User: The target is the DUF6922 domain-containing protein from Patescibacteria group, and the starting binder is a nanobody. Structures and binding outcomes here all come from a prediction model, not from measurement. Residues are numbered sequentially along each chain.
Target sequence: MLLLSIPKSTQKIFWSCKPSTLDSQKHKEYIVHQVLQHGDLEDYRWLKEQYSRQEIKDIFISKPRPTYQSQTFNFIKNFLLKISQSLPKERYVKSSL
Starting nanobody, the first current lead: EVQLVESGGGLVQPGGSLRLSCVGSGRFYKYLVVGWYRQAPGQEPEFLARIILDEPPEYADSVKGRFTISRDLAKSTVYLQMDYLKPEDTAVYYCNAIRLRGAEEAWGQGTQVTVSS

Co-folded model of the target and the binder:
């Protein structure tokens, strides 16, 4: 297990796991989605130090998780990652229930 | 929660220049998207320029080459340098910011720019 160097402020968004147990390869999907849904500017900057822009984009496209608010999904897709292809919104946005 | 306050608007002759400032309060340093829009009476809001994190600025075709957006994080300020102003640039200019968390959007109150001979 490789130890991630996670800033103390960023560790707060990984509340489901002990930060010391996070592995950049094994937990890549969890790390990316947690930062994108719950992180701020500094957390996203840290994420880009761990993964290339293309890697982040590929995970967001190919490994959807139904954890986003609609406005967050739209922001990430259109502004942050600039994904032009259609994405199945229902796989990303929490149902109203 | 951030408050944005624009300043630097005013009356200027065609061909002149103005520099708009947008000062952000609170946690403005957390907002990764900052930008400028304008709205003339009876028209839809028009995008002008934005900066997303450390990426090169983006500009609308109508202002490219004449307007320059910049950001000073230490001063919590976003600027819009406007050169070669035309009467069609007359509008209320608004500063905008978007935070990643929650996609929280903030707008300023606007500053009037009037280009008139």
């Amino acid at each position: 297990m490789l130890l991630l160097s996670i800033p103390k402020s960023t560790q707060k968004i990984f509340w489901s796991c002990k930060p010391s147990t996070l592995d950049s390869q094994k937990h890549k999907e969890y790390i990316v989605h947690q930062v994108l849904q719950h992180g701020d500017l500094e957390d996203y900057r840290w994420l880009k130090e761990q993964y290339s822009r293309q890697e982040i984009k590929d995970i967001f496209i190919s490994k959807p998780r139904p954890t986003y608010q609609s406005q967050t999904f739209n922001f990430i897709k259109n502004f942050l990652l600039k994904i032009s292809q259609s994405l199945p919104k229902e796989r990303y946005v929490k149902s109203s229930l | 929660e951030v408050q944005l306050v624009e300043s630097g608007g005013g009356l200027v002759q065609p061909g002149g220049s103005l520099r708009l400032s947008c000062v952000g309060s609170g946690r403005f340093y957390k907002y990764l998207v900052v930008g400028w829009y304008r709205q003339a009476p009876g028209q839809e809001p028009e995008f002008l320029a934005r900066i997303i994190l450390d990426e090169p600025p983006e500009y609308a075709d109508s202002v490219k080459g004449r307007f320059t957006i910049s950001r000073d994080l230490a001063k919590s300020t976003v600027y819009l340098q406007m050169d070669y102003l035309k009467p069609e640039d007359t509008a209320v200019y608004y500063c905008n910011a978007i935070r990643l968390r929650g996609a929280e959007e903030a707008w300023g109150q606007g500053t009037q720019v009037t280009v008139s001979s």
First variant: K30Y/E58D. K30, in CDR1, lies against the target's D40 and forms a salt bridge with its E42; E58, in CDR2, forms one with the target's K82. Does K30Y/E58D improve binding, or is it a liability?

Reply: It's a predicted liability, plainly worse, so the current lead stays. Y30 still rests on D40 but has no charge to offer E42, and D58 finds no steady partner, perhaps because its side chain is shorter. A new hydrogen bond from the binder's Y29 to E42 doesn't make up for this.

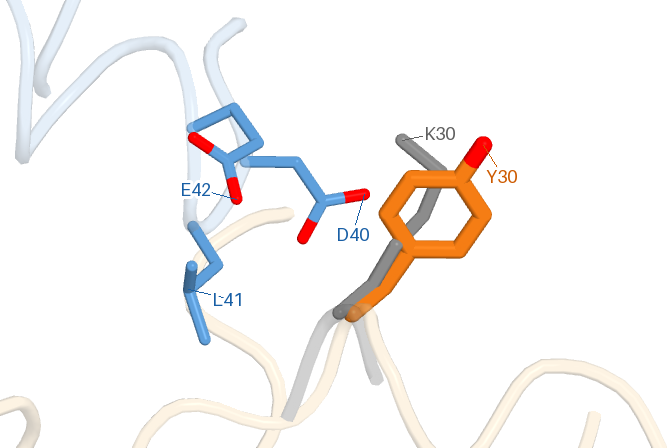
K30Y in close-up, old side chain gray, new one orange, and the target's D40, L41 and E42 blue. In every panel, a dashed line is a polar contact in that particular model; only those that persist from model to model count as bonds in the text.

User: Next, L32K/R99A. L32 (CDR1) sits against the target's L41 and F75; R99 (CDR3) pairs with its D40. In the model, does this tighten or loosen the complex?

Reply: It loosens the predicted complex, a plain loss, and the lead is unchanged. K32 keeps only a faint contact with L41, A99 only one with F75, and the whole pose shifts. A likely reason is that lysine suits a greasy patch poorly while alanine cannot pair with D40, though the two effects can't be separated.

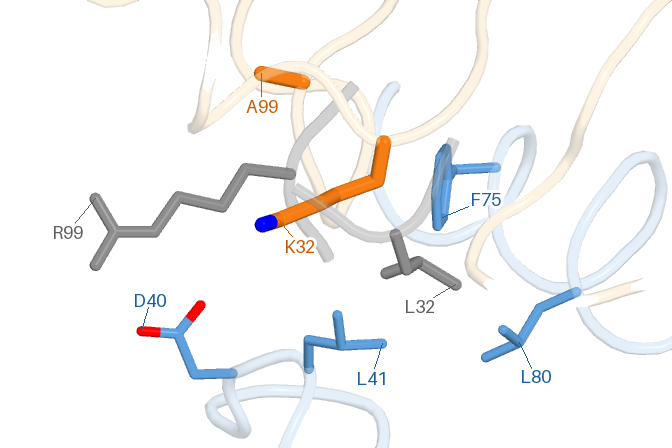
L32K and R99A beside the target's D40, L41, F75 and L80.

User: Now three CDR1 edits, Y29H/L32M/V33I. Y29 only grazes the target's L41 and E42, L32 sits on L41 and F75, and V33 sits on F75. Does the binder become less sticky toward the target?

Reply: No, about equally sticky by prediction, so the edits aren't adopted. M32 adds the target's Y44 to its contacts and I33 adds F79, while H29 still grazes L41. Probably the similar, oily character of the new side chains at 32 and 33 lets them stand in for the old ones.

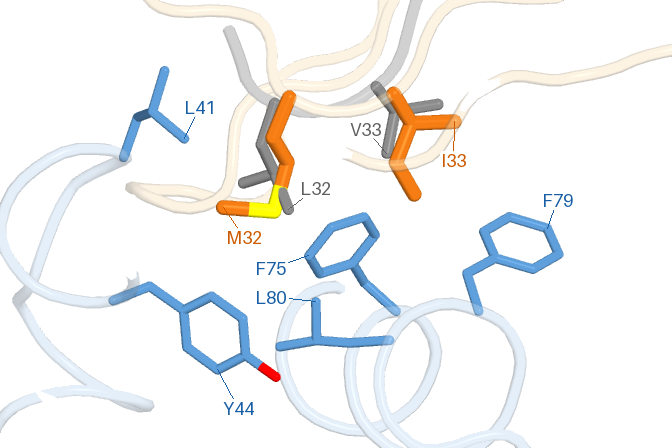
L32M and V33I facing the target's L41, Y44, F75, F79 and L80.

User: E55W/R101Y. In CDR2, E55 forms salt bridges with the target's R53 and K82. In CDR3, R101 rests on H38 and shares a backbone-to-backbone hydrogen bond with G39. Is this a favourable change for binding?

Reply: Unfavourable, and far worse in the predictions; the lead holds. The model finds no reliable placement, so no new contacts can be read. One plausible factor is that tryptophan cannot replace glutamate's charge beside two basic residues, but R101Y may share the blame.

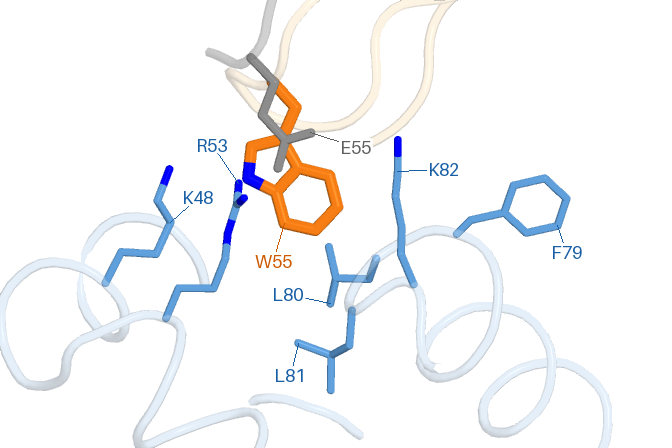
E55W near the target's K48, R53, F79, L80, L81 and K82.

User: V33R/R99Y/G102Q. V33 touches the target's F75, R99 pairs with D40, and G102 (CDR3) brushes Q69, Q71 and T72. Is this variant likely to gain or lose affinity?

Reply: Likely to lose affinity, by a large predicted margin, so it is dropped. Again there is no dependable pose to inspect. The edits place a charge at a spot that met an aromatic ring and remove the charge that met D40; either could hurt, and G102Q isn't tested apart from them.

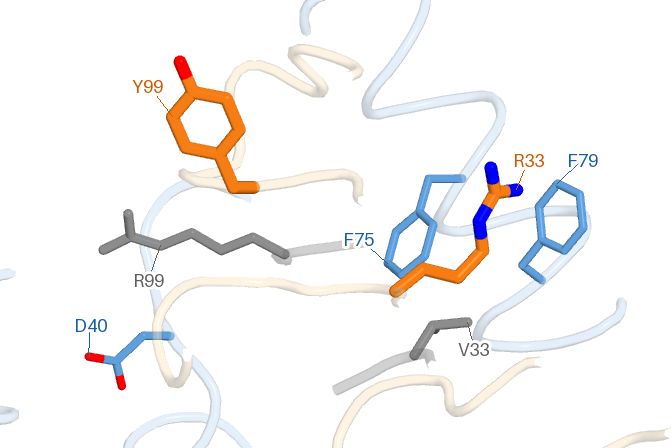
V33R and R99Y with the target's D40, F75 and F79.

User: Y29L/R101D. Y29 has only its light contact with the target's L41 and E42; R101 has H38 and the backbone bond to G39. Improvement or liability?

Reply: A large predicted liability, and the current lead remains. The modelled pose can't be trusted. An acid at 101 would sit near the target's own acidic D40, so repulsion is a reasonable suspicion, though Y29L came with it.

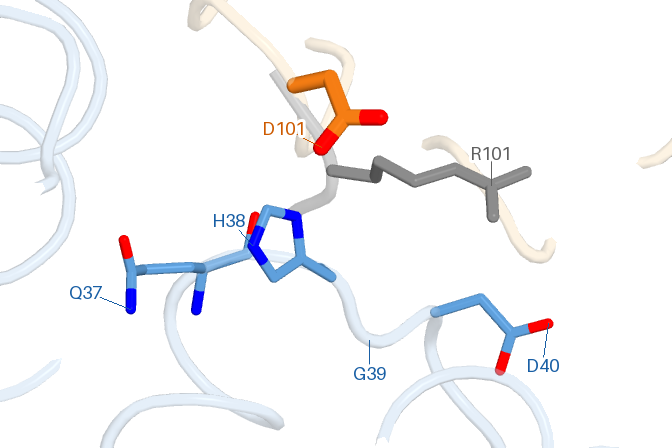
R101D near the target's Q37, H38, G39 and D40.

User: K30N/L53F/I98Y. K30 meets the target's D40 and E42, L53 (CDR2) sits on L41 and Y44, and I98 (CDR3) sits on F75 and F79. Does this tighten or loosen the modelled complex?

Reply: It loosens it severely, so the lead stands. F53 actually gains contact with the target's R45 and K48, but N30 loses the charge pair with E42 and Y98 loses F79. Nearby, the binder's D54 swaps its R45 salt bridge for one with K48, and L32 leaves F75. More contact at 53 evidently doesn't ensure a better prediction; which edit does the damage is unclear.

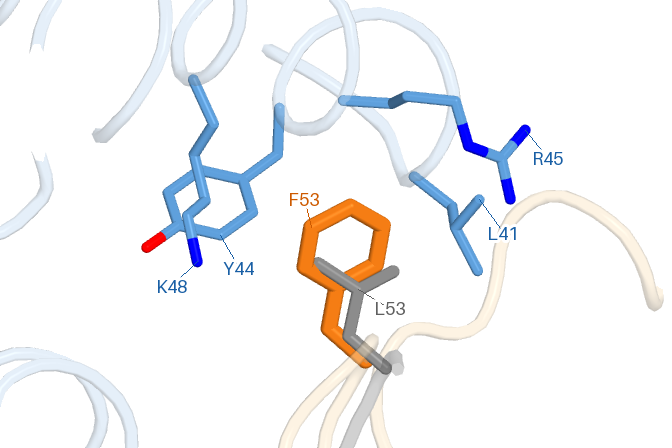
L53F against the target's L41, Y44, R45 and K48.

User: D54T/R101D. D54 (CDR2) forms a salt bridge with the target's R45, and R101 is as before. Does the binder become less sticky?

Reply: Yes, far less sticky by prediction, and nothing carries forward. No trustworthy pose emerges. Threonine has no charge for R45, and R101D has now appeared in two poor pairings, never alone.

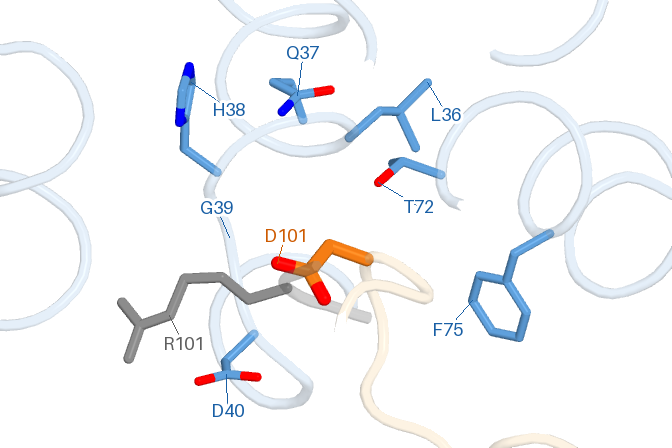
R101D laid onto the earlier design's pose, with the target's L36, Q37, H38, G39, D40, T72 and F75.

User: Y31I/I52Y/R99S. Y31 (CDR1) brushes the target's L41, I52 (CDR2) brushes F79 and K82, and R99 pairs with D40. Is it favourable?

Reply: Unfavourable, with a much weaker predicted result; the lead is kept. Y52 settles on K82, but I31 has no steady contact, S99 only skims F75, and the pose shifts. K30 leaves D40 and L53 leaves Y44. Losing the charge pair between R99 and D40 probably contributes.

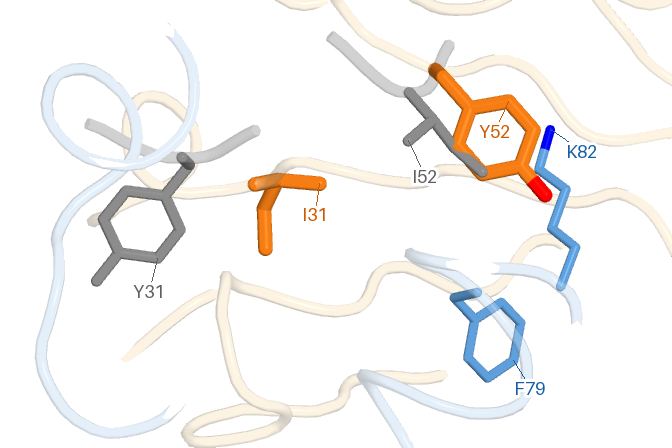
Y31I and I52Y near the target's F79 and K82.

User: I98L/G102N, both in CDR3. I98 sits on the target's F75 and F79; G102 brushes Q69, Q71 and T72. Gain or lose affinity?

Reply: Likely neither; predicted affinity roughly holds, and the lead is not replaced. L98 and N102 keep the same contacts. Nearby, V33 gains F79 while K30 leaves D40. Leucine is about as oily as isoleucine, which fits the small effect.

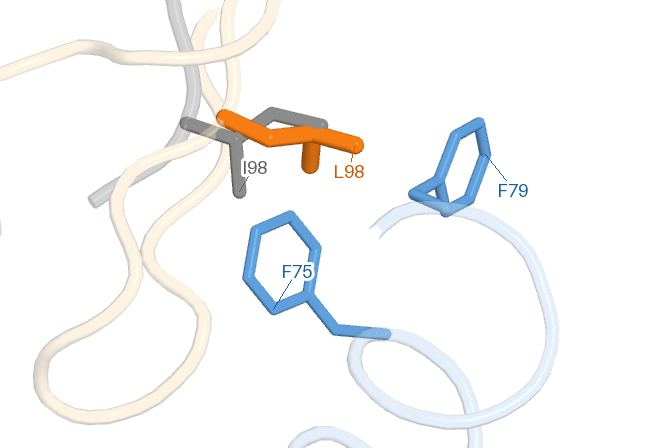
I98L against the target's F75 and F79.

User: E55L/L100W. E55 bridges the target's R53 and K82; L100 (CDR3) nestles against G39, D40 and F75. Improvement or liability?

Reply: A liability, far worse in the predictions, so the lead stays. There is no credible pose to read. L55 lacks the charge for R53 and K82, and W100 is much bulkier than leucine; the pair can't be untangled.

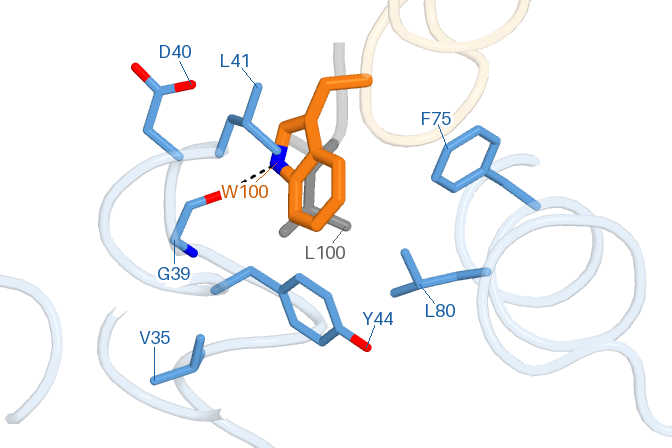
L100W with the target's V35, G39, D40, L41, Y44, F75 and L80.

User: Y29F/R50K/E58I. Y29 grazes the target's L41 and E42, R50 (CDR2) rests on F79, and E58 bridges K82. Tighter or looser?

Reply: Plainly looser in the model, and the lead is unchanged. F29 behaves like Y29, K50 barely reaches F79, and I58 only brushes K82. Isoleucine cannot form the salt bridge, the likeliest cost visible here.

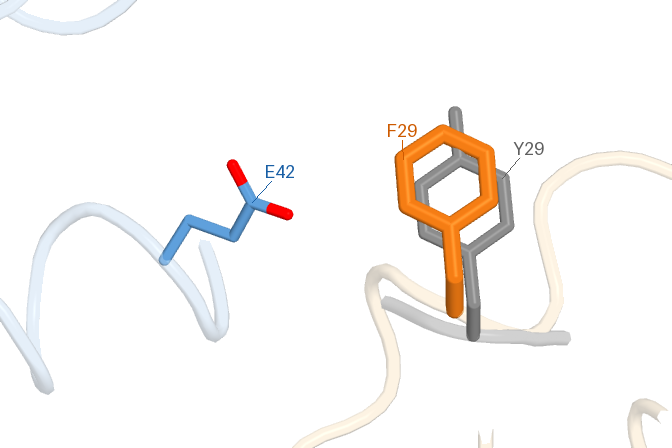
Y29F near the target's E42.

User: K30R/I98L/R101A. K30 meets the target's D40 and E42, I98 meets F75 and F79, and R101 meets H38 and G39. Less sticky?

Reply: Yes, much less sticky by prediction; the lead survives. R30 makes a salt bridge with D40 instead of E42, L98 loses F79, and A101 keeps H38 but loses the backbone bond to G39. I98L was close to neutral in other company, so R101A draws suspicion, without proof.

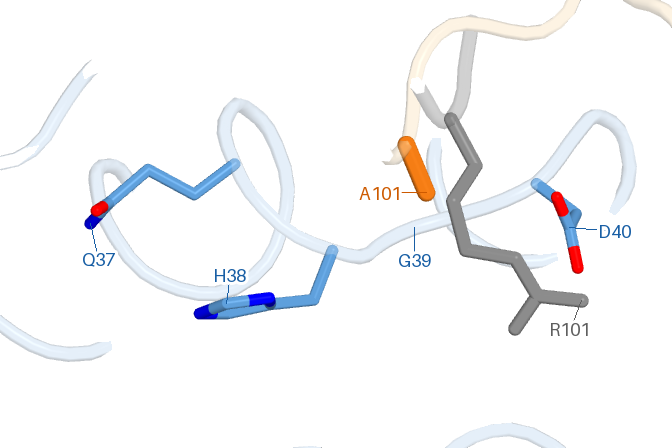
R101A beside the target's Q37, H38, G39 and D40.

User: E55D/G102N. E55 bridges the target's R53 and K82; G102 brushes Q69, Q71 and T72. Is it favourable?

Reply: Favourable: plainly better in the predictions, so E55D/G102N becomes the current lead. D55 keeps both salt bridges and N102 keeps the same light contacts, so the listed contacts don't explain the gain. Aspartate does preserve the charge that E55W and E55L removed.

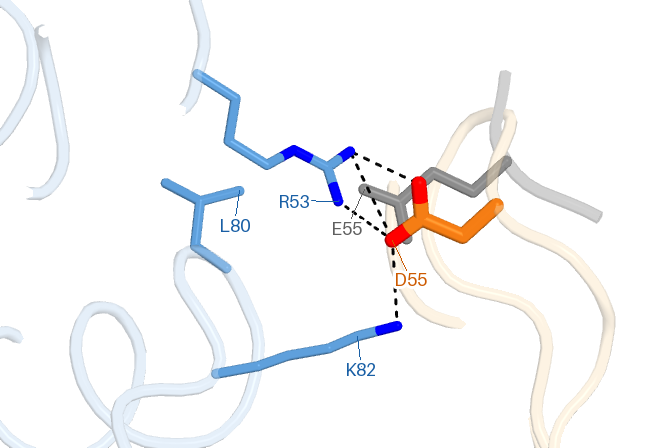
E55D near the target's R53, L80 and K82.

User: On that lead, K30R/R50D/I98N. K30 bridges the target's D40 and E42, R50 rests on F79, and I98 sits on F75 and F79. Gain or lose affinity?

Reply: Likely to gain affinity, again plainly, so all three edits join the lead. D50 forms a salt bridge with K82, and D55 picks up one with K48. R30 now only grazes D40 and L41, and N98 keeps F75 alone. Swapping a basic residue for an acidic one near K82 is the likeliest help, though the edits weren't separated.

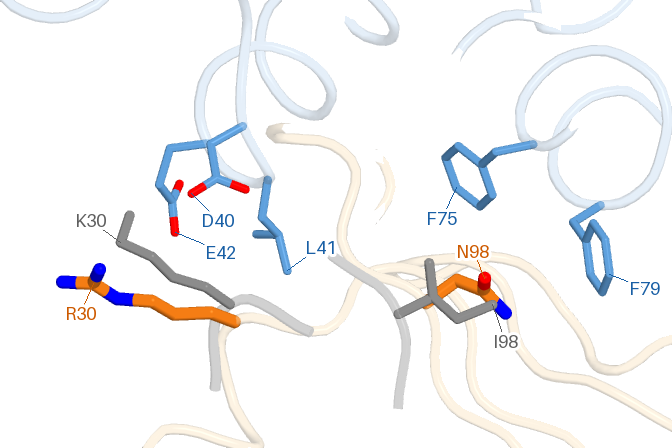
K30R and I98N with the target's D40, L41, E42, F75 and F79.

User: R101K/A103L, both in CDR3. R101 now lies on the target's D40 with a salt bridge; A103 sits on Q71 and F75. Improvement or liability?

Reply: A plain predicted liability, so the lead stays. K101 still touches D40 but loses the salt bridge. L103 adds T72, while L100 loses L36. The weaker charge pairing may matter, but A103L can't be excluded.

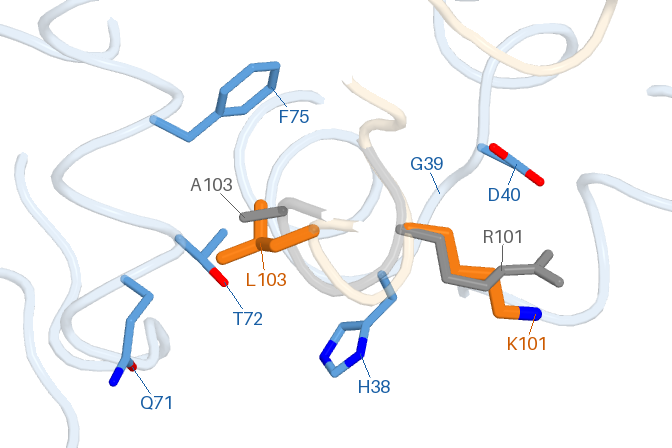
R101K and A103L near the target's H38, G39, D40, Q71, T72 and F75.

User: L32W/E58W/L100Q. L32 sits on the target's L41, Y44 and L80; E58 bridges R53 and K82; L100 sits on L36, G39, D40 and F75. Tighter or looser?

Reply: Far looser by prediction, and the lead is kept. The model offers no reliable pose. W58 gives up a charge facing two basic residues, and Q100 puts a polar group where an oily one sat; either could contribute.

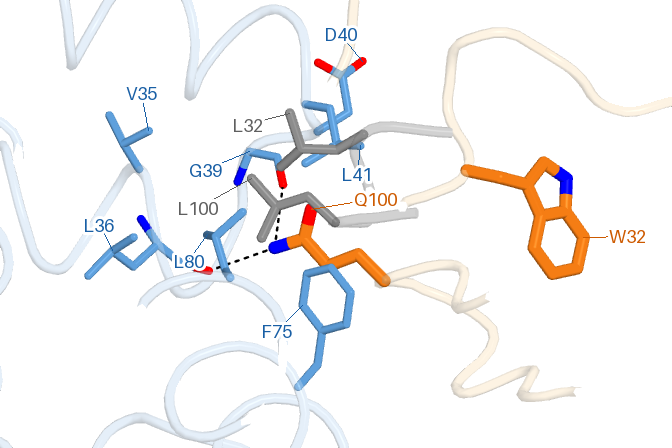
L32W and L100Q with the target's V35, L36, G39, D40, L41, F75 and L80.

User: L53F/L100G. L53 sits on the target's L41, Y44 and R45; L100 is as just described. Less sticky?

Reply: Yes, far less sticky in the predictions, so the lead is unchanged. No dependable pose appears. Glycine has no side chain to fill L100's place, a likely loss, though L53F is present too.

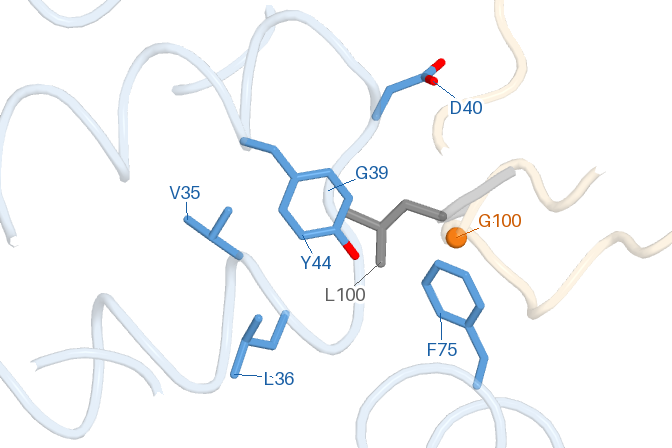
L100G near the target's V35, L36, G39, D40, Y44 and F75.

User: Which design finishes best, and what does this target want from a binder?

Reply: The best is the lead carrying K30R, R50D, E55D, I98N and G102N, predicted to bind far better than the start.
Final sequence: EVQLVESGGGLVQPGGSLRLSCVGSGRFYRYLVVGWYRQAPGQEPEFLADIILDDPPEYADSVKGRFTISRDLAKSTVYLQMDYLKPEDTAVYYCNANRLRNAEEAWGQGTQVTVSS

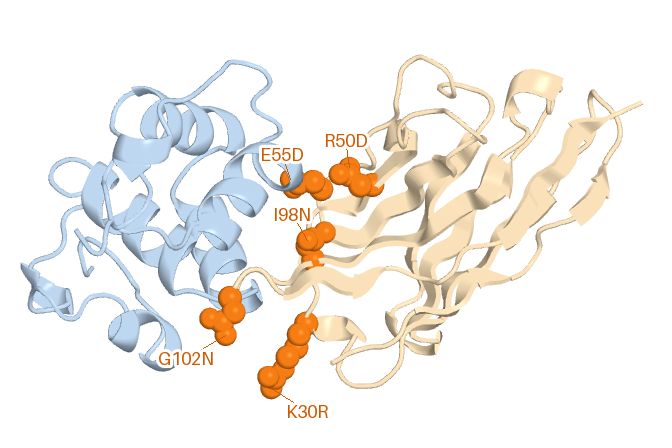
The whole final complex, target pale blue and binder pale orange, with side chains that differ from the start as orange spheres.

The predictions favor three things. First, acids in CDR2 facing the target's basic R45, K48, R53 and K82: D50, D54, D55 and E58. Every variant that removed the charge at 54, 55 or 58 fared worse, and so did the one with the shorter D58, always alongside other edits.

Second, oily side chains at L32, V33, L53 and L100, against L36, L41, Y44, F75 and L80. Methionine at 32 and isoleucine at 33 look tolerable together; charge at either, or tryptophan, glutamine or glycine at 100, appears only in losing variants. So does phenylalanine at 53.

Third, arginine at 99 and 101, near D40. No replacement tried at either did well, and an acid at 101 looks especially risky. Positions 30 and 98 are less settled, since K30R and I98L each gave different results in different company. Asparagine at 102 seems acceptable, and A103 is best left small until A103L is tested alone.